The target is a bacterial N6 adenine-specific DNA methyltransferase N-terminal domain-containing protein.

Target sequence: MATANLGFEEKLWKMADKLRGSMDSGEYKNVVLGLLFLKYVSDAFEEKYAALKEDEWADEEDRDEYVAENIFFVPKKARWSFIKDNAKTPEIGQIIDAAMVAIEKENPSLVGVLPKSFSCLELDNM

Starting binder: EEEEEIRKIFAKQIELLKGNGVSDEKLFDLIAAYLIIMGIEARVEDYKKYIKILPDLPKDDLYRAFIEIAEENGNEEAVKELKKALEEYLKNQ

All structures and binding changes described here were computed predictions, not laboratory measurements.

## Design 1

E2L+I9V+K26I was predicted to bind about as well as the starting binder, which remained the current lead. Leu2 still lay against the target's Gly26 but no longer put a negative charge near its Asp24, and Val9 rested on target Val113 instead of Pro115. Ile26 stayed on target Tyr40 while giving up the salt bridge to Glu47. Relief of a repulsion may have offset the loss of an attraction, or neither may have mattered much.

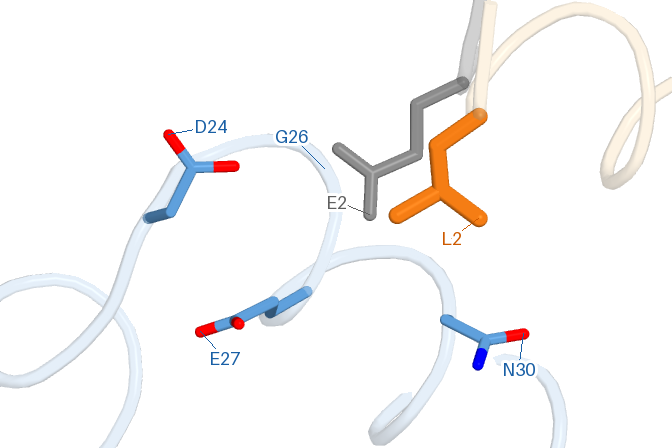
E2L beside target Asp24 and Gly26, with the old side chain in gray, the new one in orange and target residues in blue. Dashes in these pictures mark polar contacts in a single prediction; the discussion ignores those that don't recur across predictions.

## Design 2

K12Y+N20S was predicted to bind worse than the current lead. Both positions, in the binder's first helix, kept their partners: Tyr12 met target Val113, and Ser20 met target Asn70. The contacts did not explain the decline.

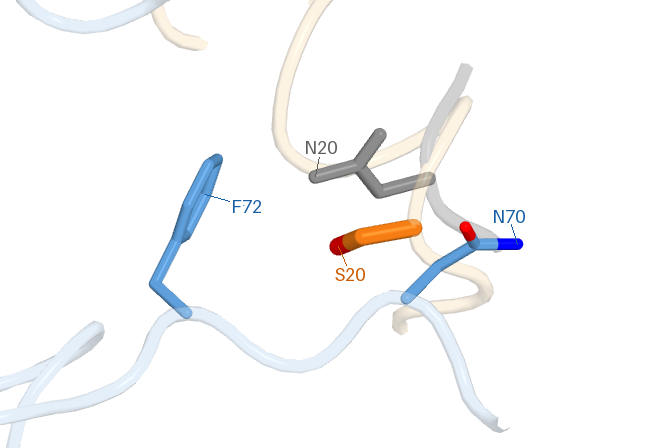
N20S near the target's Asn70 and Phe72.

## Design 3

With N20R+L30A+E41D, predicted binding fell sharply, and the binder could not be placed reliably. In the current lead, Asn20 lay against target Asn70, Leu30 covered target Leu36 and Tyr40, and the loop residue Glu41 grazed target Lys29. Alanine would remove much of a hydrophobic contact made by the second helix, a plausible cause, although the bulky, charged Arg20 could also have interfered.

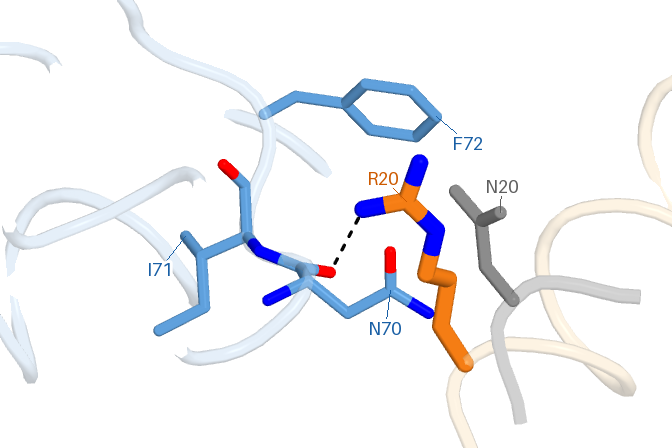
N20R with the target loop residues Asn70, Ile71 and Phe72.

## Design 4

N20D+L30Y+I36W was predicted to destabilize the complex greatly. Asp20 stayed on target Asn70 and Trp36 on target Trp13. Tyr30 kept target Leu36 but exchanged Tyr40 for Phe37, and binder Glu3 lost its packing against target Lys29. Two large rings may have been too much for a helix face that had fitted with aliphatic side chains, though the new charge at position 20 was another possible cost.

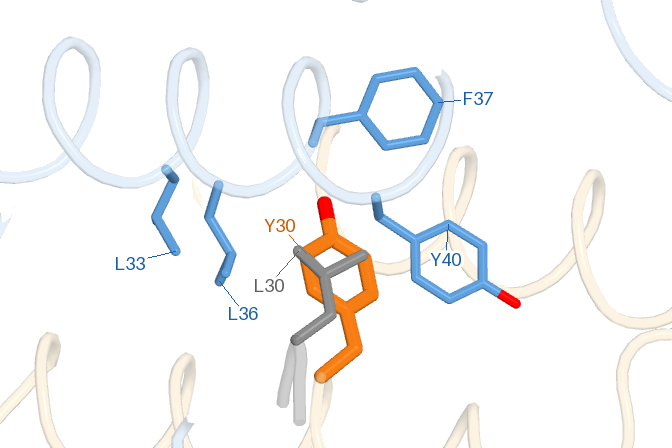
L30Y among target Leu33, Leu36, Phe37 and Tyr40.

## Design 5

Much worse binding was predicted for I6A+D29Q+M38A. Binder Ile6 and Met38 had both pressed against target Lys29, with Ile6 also reaching Asn30, and the alanines made only glancing contact there. Gln29 gained hydrogen bonds to the backbone of target Gly7 and Glu9 and leaned on Phe8. The binder shifted, and its Glu2 and Glu3 lost their packing. The new bonds apparently could not make up for the nonpolar surface removed around target Lys29.

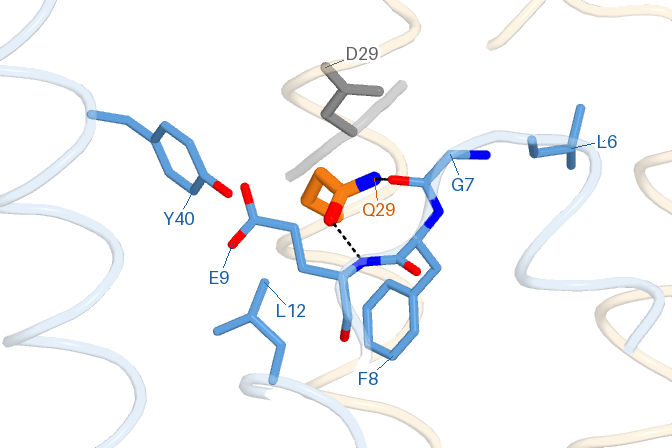
D29Q beside the target's Gly7, Phe8 and Glu9.

## Design 6

E5N+L16F was predicted to bind far worse. Binder position 5 had no stable contact before or after. Leu16 had touched target Phe72 and Val113, whereas Phe16 met Leu110 and Val113 and left Phe72. The rigid ring may have fitted poorly between these residues, and asparagine, a weak helix former, may have unsettled the first helix.

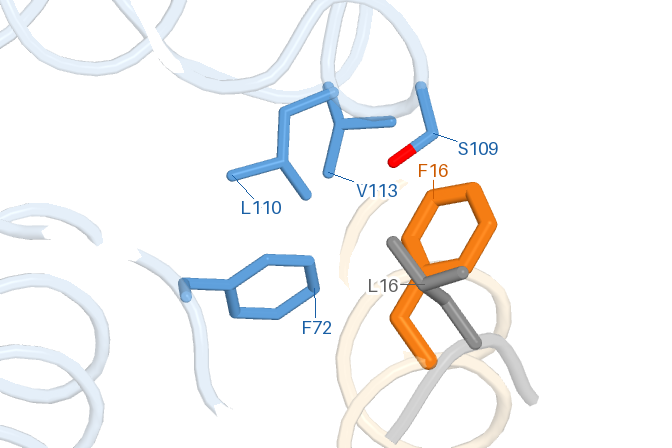
L16F with target Phe72, Leu110 and Val113.

## Design 7

E5V+L16T was predicted to destabilize the complex. Val5 made no lasting contact, and the short Thr16 only brushed target Ser109, Leu110 and Val113. Binder Asn20 picked up contact with target Phe72 as position 16 lost it. Together with design 6, this suggested that leucine's size and shape suited this hydrophobic site, although both designs also replaced Glu5 with a poorer helix former.

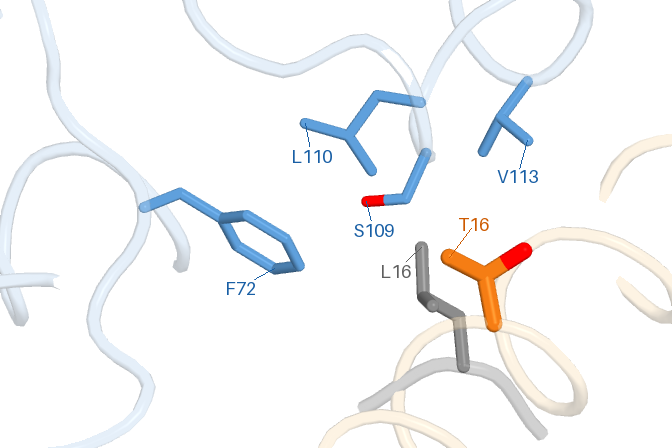
L16T near target Phe72, Ser109, Leu110 and Val113.

## Design 8

For E3D+I37Y+E68T, the prediction was much worse binding. Asp3 preserved the salt bridge to target Lys29, and Thr68 lost only a marginal contact. Ile37 had nestled among target Tyr28, Lys29, Val32 and Leu33. Tyr37 reached target Trp13 and hydrogen-bonded to Tyr28, but left Val32 and Leu33, and the binder moved. The site seemed better suited to a compact branched side chain than to a long ring.

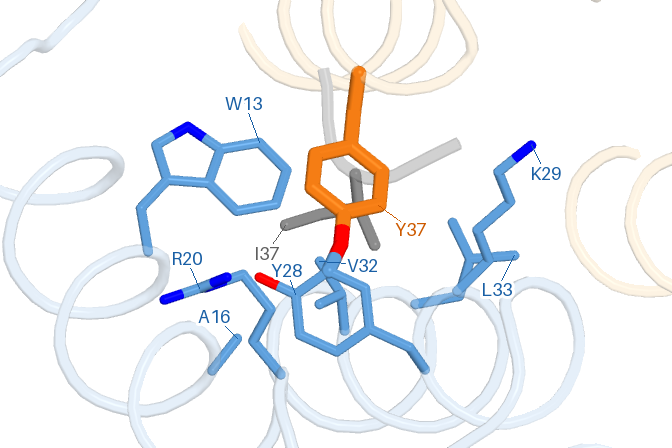
I37Y amid target Trp13, Tyr28, Lys29, Val32 and Leu33.

## Design 9

I6M+K12Y+K26M was predicted to bind far worse, and no dependable arrangement of the complex emerged. The mutations replaced the branched side chain on target Lys29 and Asn30, put a ring beside its Val113, and removed the charge paired with its Glu47. Design 1 had tolerated losing that salt bridge, so suspicion fell more on Met6 or on Tyr12, which had also appeared in design 2.

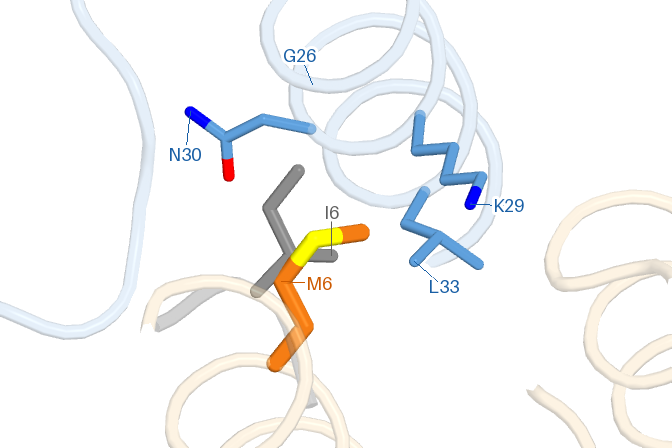
I6M beside target Gly26, Lys29 and Asn30.

## Design 10

E3W+K26R strongly destabilized the predicted complex. Arg26 maintained the salt bridge to target Glu47. Trp3 spread over target Ser25, Gly26 and Lys29 but could not pair with the lysine's charge, and binder Ile6 and Met38 both lost their packing on that lysine. The indole may have disturbed more contact around it than it supplied.

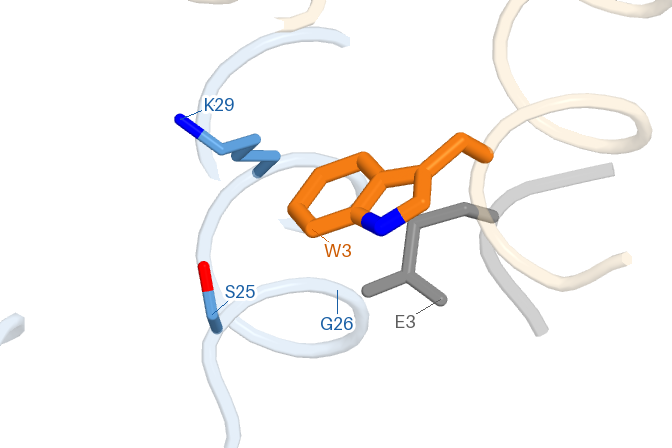
E3W with the target's Ser25, Gly26 and Lys29.

## Design 11

Q13I+K26V+I36A was predicted to bind much worse, leaving the binder's position uncertain. Gln13 had rested on target Phe37 and hydrogen-bonded to the backbone of Val113, a bond that an isoleucine side chain cannot make. Val26 could not pair with target Glu47, and Ala36 offered little surface to target Trp13. Any of these losses could have contributed.

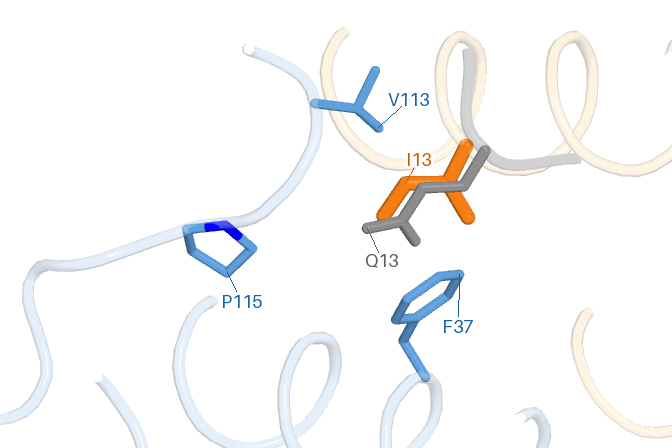
Q13I near target Phe37, Val113 and Pro115.

## Design 12

Q13Y+N73I was predicted to bind better and became the current lead. Tyr13 lost glutamine's hydrogen bond but lay across target Leu33, Gly34, Phe37 and Val113. Because glycine has no side chain, it can leave room on a helix surface for a flat ring. The binder shifted, bringing its Phe10 onto target Leu33 and its Leu16 onto target Phe37, while Glu3 lost its salt bridge to target Lys29. Ile73, in the fourth helix, made no steady contact with the target, so tyrosine was the likelier contributor, though it was not tested alone.

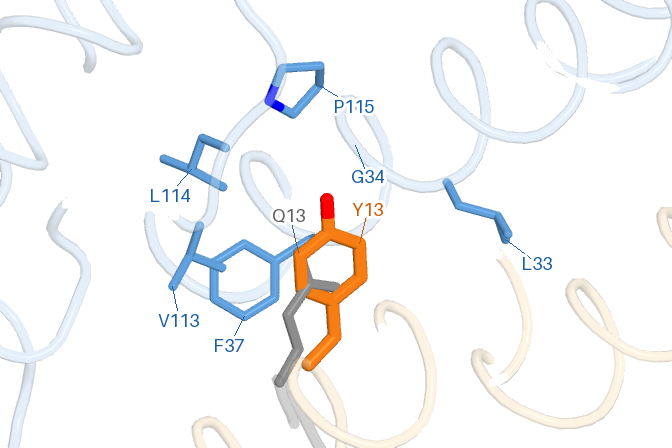
Q13Y with target Leu33, Gly34, Phe37 and Val113.

## Design 13

Against the new lead, Y13F+A33G+E41P was predicted to bind far worse, with no trustworthy binding geometry. Phe13 kept the ring but lacked the hydroxyl, Gly33 replaced an alanine that had skimmed target Leu36, and Pro41 removed a salt bridge to target Lys29. Glycine in a helix and proline in a loop could both have disturbed the binder's fold, so the result did not establish a need for the hydroxyl.

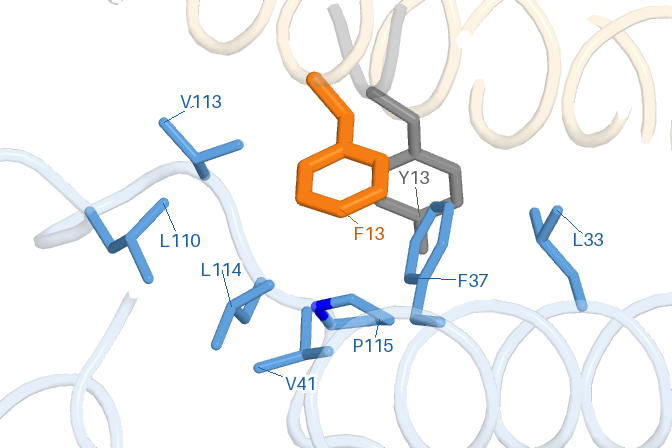
Y13F among target Leu33, Phe37 and Val113.

## Design 14

A large loss of complex stability was predicted for F10Y+A32G. Tyr10 still met target Leu33, and Gly32 gave up only a faint contact with target Thr3. Elsewhere, binder Leu16 left target Val113, and binder Leu30 lost a backbone hydrogen bond to target Tyr40. A hydroxyl in nonpolar surroundings or a more flexible second helix might have accounted for these indirect changes.

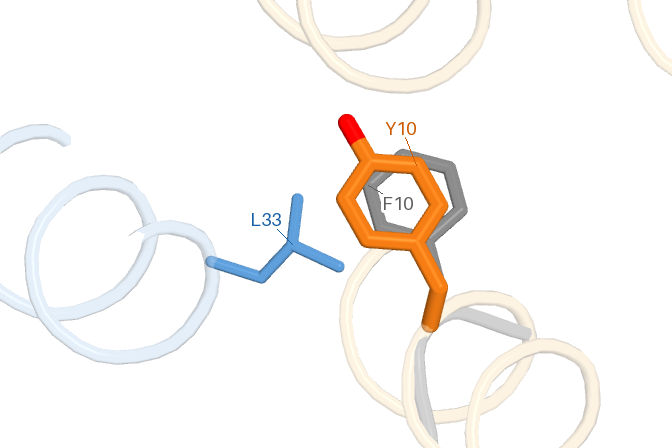
F10Y beside the target's Leu33.

## Design 15

E2S+I6V+N20M was predicted to stabilize the complex, and all three mutations joined Tyr13 and Ile73 in the current lead. Where Asn20 had touched target Asn70 and Phe72, Met20 reached Val41, Ile71 and Phe72, a hydrophobic cluster well matched to a flexible nonpolar chain. Ser2 removed the negative charge near target Asp24, and Val6 held on to target Gly26 and Lys29.

Binder Glu3 regained its salt bridge and hydrogen-bonded to target Ser25, and Tyr13 bonded to the backbone of target Val113, although Leu16 and Glu41 lost some contacts. Methionine offered an attractive explanation, but its share could not be separated from the others.

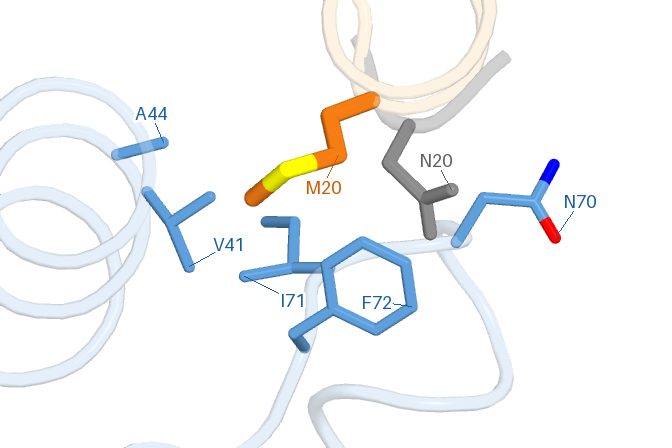
N20M with target Val41, Asn70, Ile71 and Phe72.

## Design 16

Y13Q+L16A+Y34F was predicted to bind much worse than this lead and gave no reliable complex. Gln13 withdrew the ring from the surface around target Gly34, Ala16 shortened the side chain that had covered target Phe37 and Phe72, and Phe34 removed a hydroxyl from a residue lying on target Leu33. Trimming two neighboring contacts with target Phe37 at once probably weakened the center of the interface.

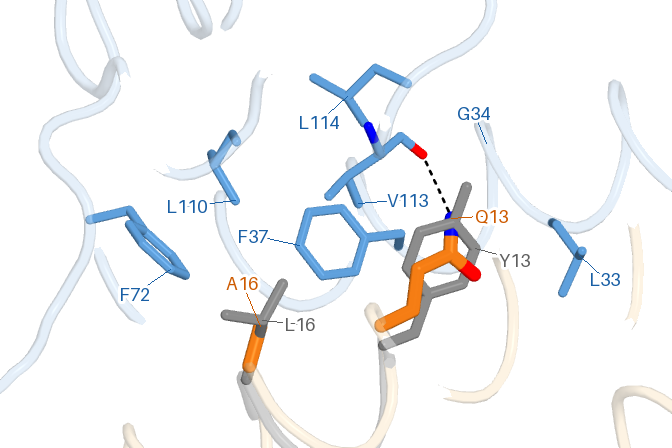
Y13Q and L16A near target Leu33, Phe37, Phe72 and Val113.

## Design 17

I37V+E41D left predicted binding essentially unchanged, and the current lead was kept. Val37 stayed on target Lys29 and traded Val32 for Trp13, while Asp41 formed a salt bridge with the same lysine, which Glu41 had hardly reached. A smaller branched residue thus seemed acceptable at binder position 37, unless the new ion pair masked a cost.

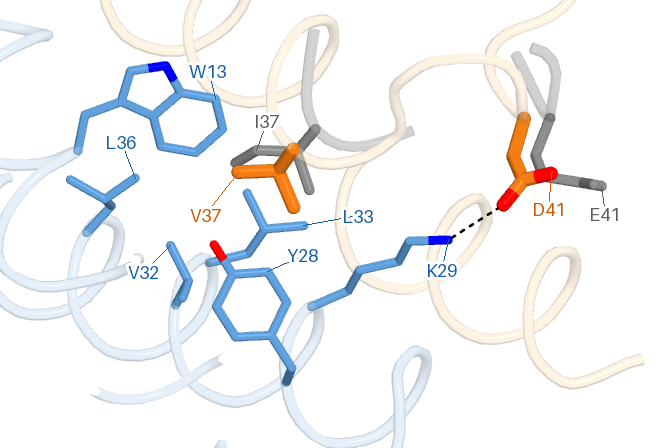
I37V and E41D with target Trp13, Lys29 and Val32.

## Design 18

Worse binding was predicted for V6N+G19S+M38Q. Asn6 replaced valine's packing on target Gly26 and Lys29 with a hydrogen bond to the Gly26 backbone. Gln38 stayed against target Lys29 and hydrogen-bonded to it, and Ser19, like glycine, scarcely met target Asn70. Binder Glu41 gained a salt bridge, while Glu3 lost its bond to target Ser25. Polar groups must shed water to pair, so the new bonds may not have repaid the lost nonpolar contact.

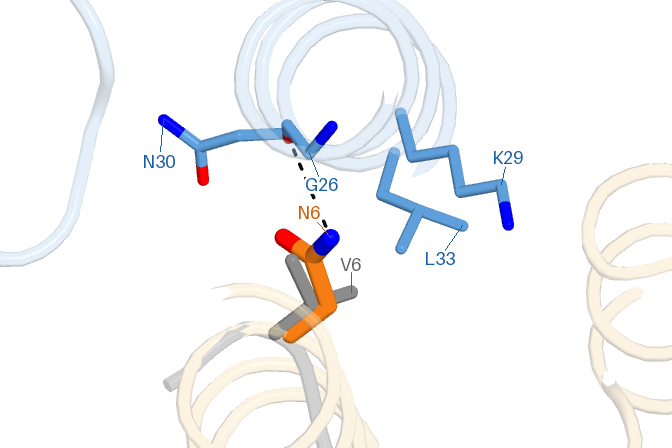
V6N beside target Gly26, Lys29 and Asn30.

## Design 19

Y13D+G19T+M20V was predicted to destabilize the complex severely, and the binder found no well-defined placement. Asp13 substituted a small charged group for the ring on target Leu33 and Phe37, and Val20 lacked methionine's reach toward target Val41 and Ile71. Thr19 added bulk near target Asn70. Burying a carboxylate was plausibly costly, but the three effects could not be distinguished.

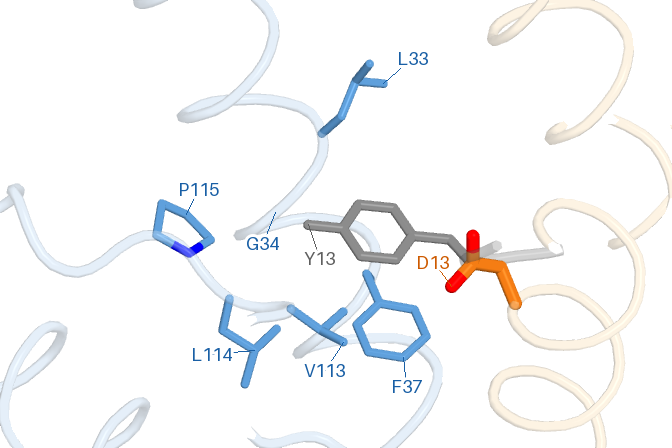
Y13D laid onto the earlier design's pose, with target Leu33, Gly34, Phe37 and Val113.

## The final binder

Design 15 was the best overall. It differed from the starting binder by E2S+I6V+Q13Y+N20M+N73I and was predicted to bind better, with a confidently modelled interface.

Final sequence: ESEEEVRKIFAKYIELLKGMGVSDEKLFDLIAAYLIIMGIEARVEDYKKYIKILPDLPKDDLYRAFIEIAEEIGNEEAVKELKKALEEYLKNQ

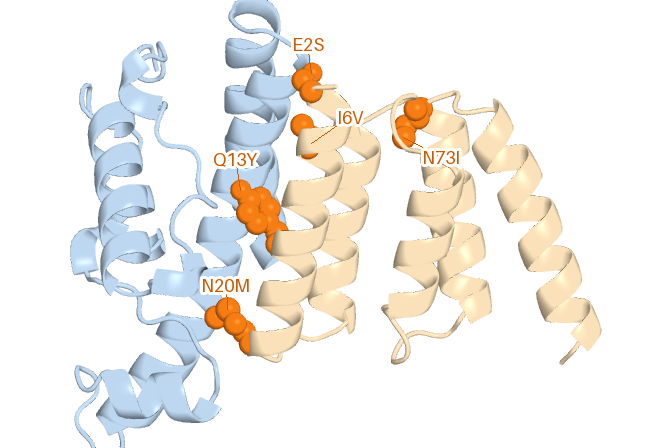
The final complex, with the target in pale blue, the binder in pale orange and the side chains that differ from the start as orange spheres.

## What the target wants from a binder

The predictions favored a largely hydrophobic face built from the binder's first two helices, although every preference was inferred from mutations made in groups. On the first helix, they favored tyrosine at position 13, spanning target Leu33, Gly34, Phe37 and Val113, leucine at 16 against target Phe37 and Phe72, and a long nonpolar methionine at 20 against target Val41, Ile71 and Phe72. Binder Ile9, Phe10 and Leu17 completed this surface, with Leu30 and Tyr34 from the second helix.

Around target Lys29, the preferred binder residues were isoleucine or valine at 6 and 37 and methionine at 38. Charges suited the edges, where binder Glu3 paired with target Lys29 and binder Lys26 with target Glu47, though neither pair appeared indispensable.

The predictions disfavored designs that cut the hydrophobic contacts back to alanine or made them polar, introduced aromatic rings at 3, 12, 16, 30 or 37, placed a charge at 13 or 20, or put glycine in the second helix. Added hydrogen bonds did not rescue designs that gave up close nonpolar packing.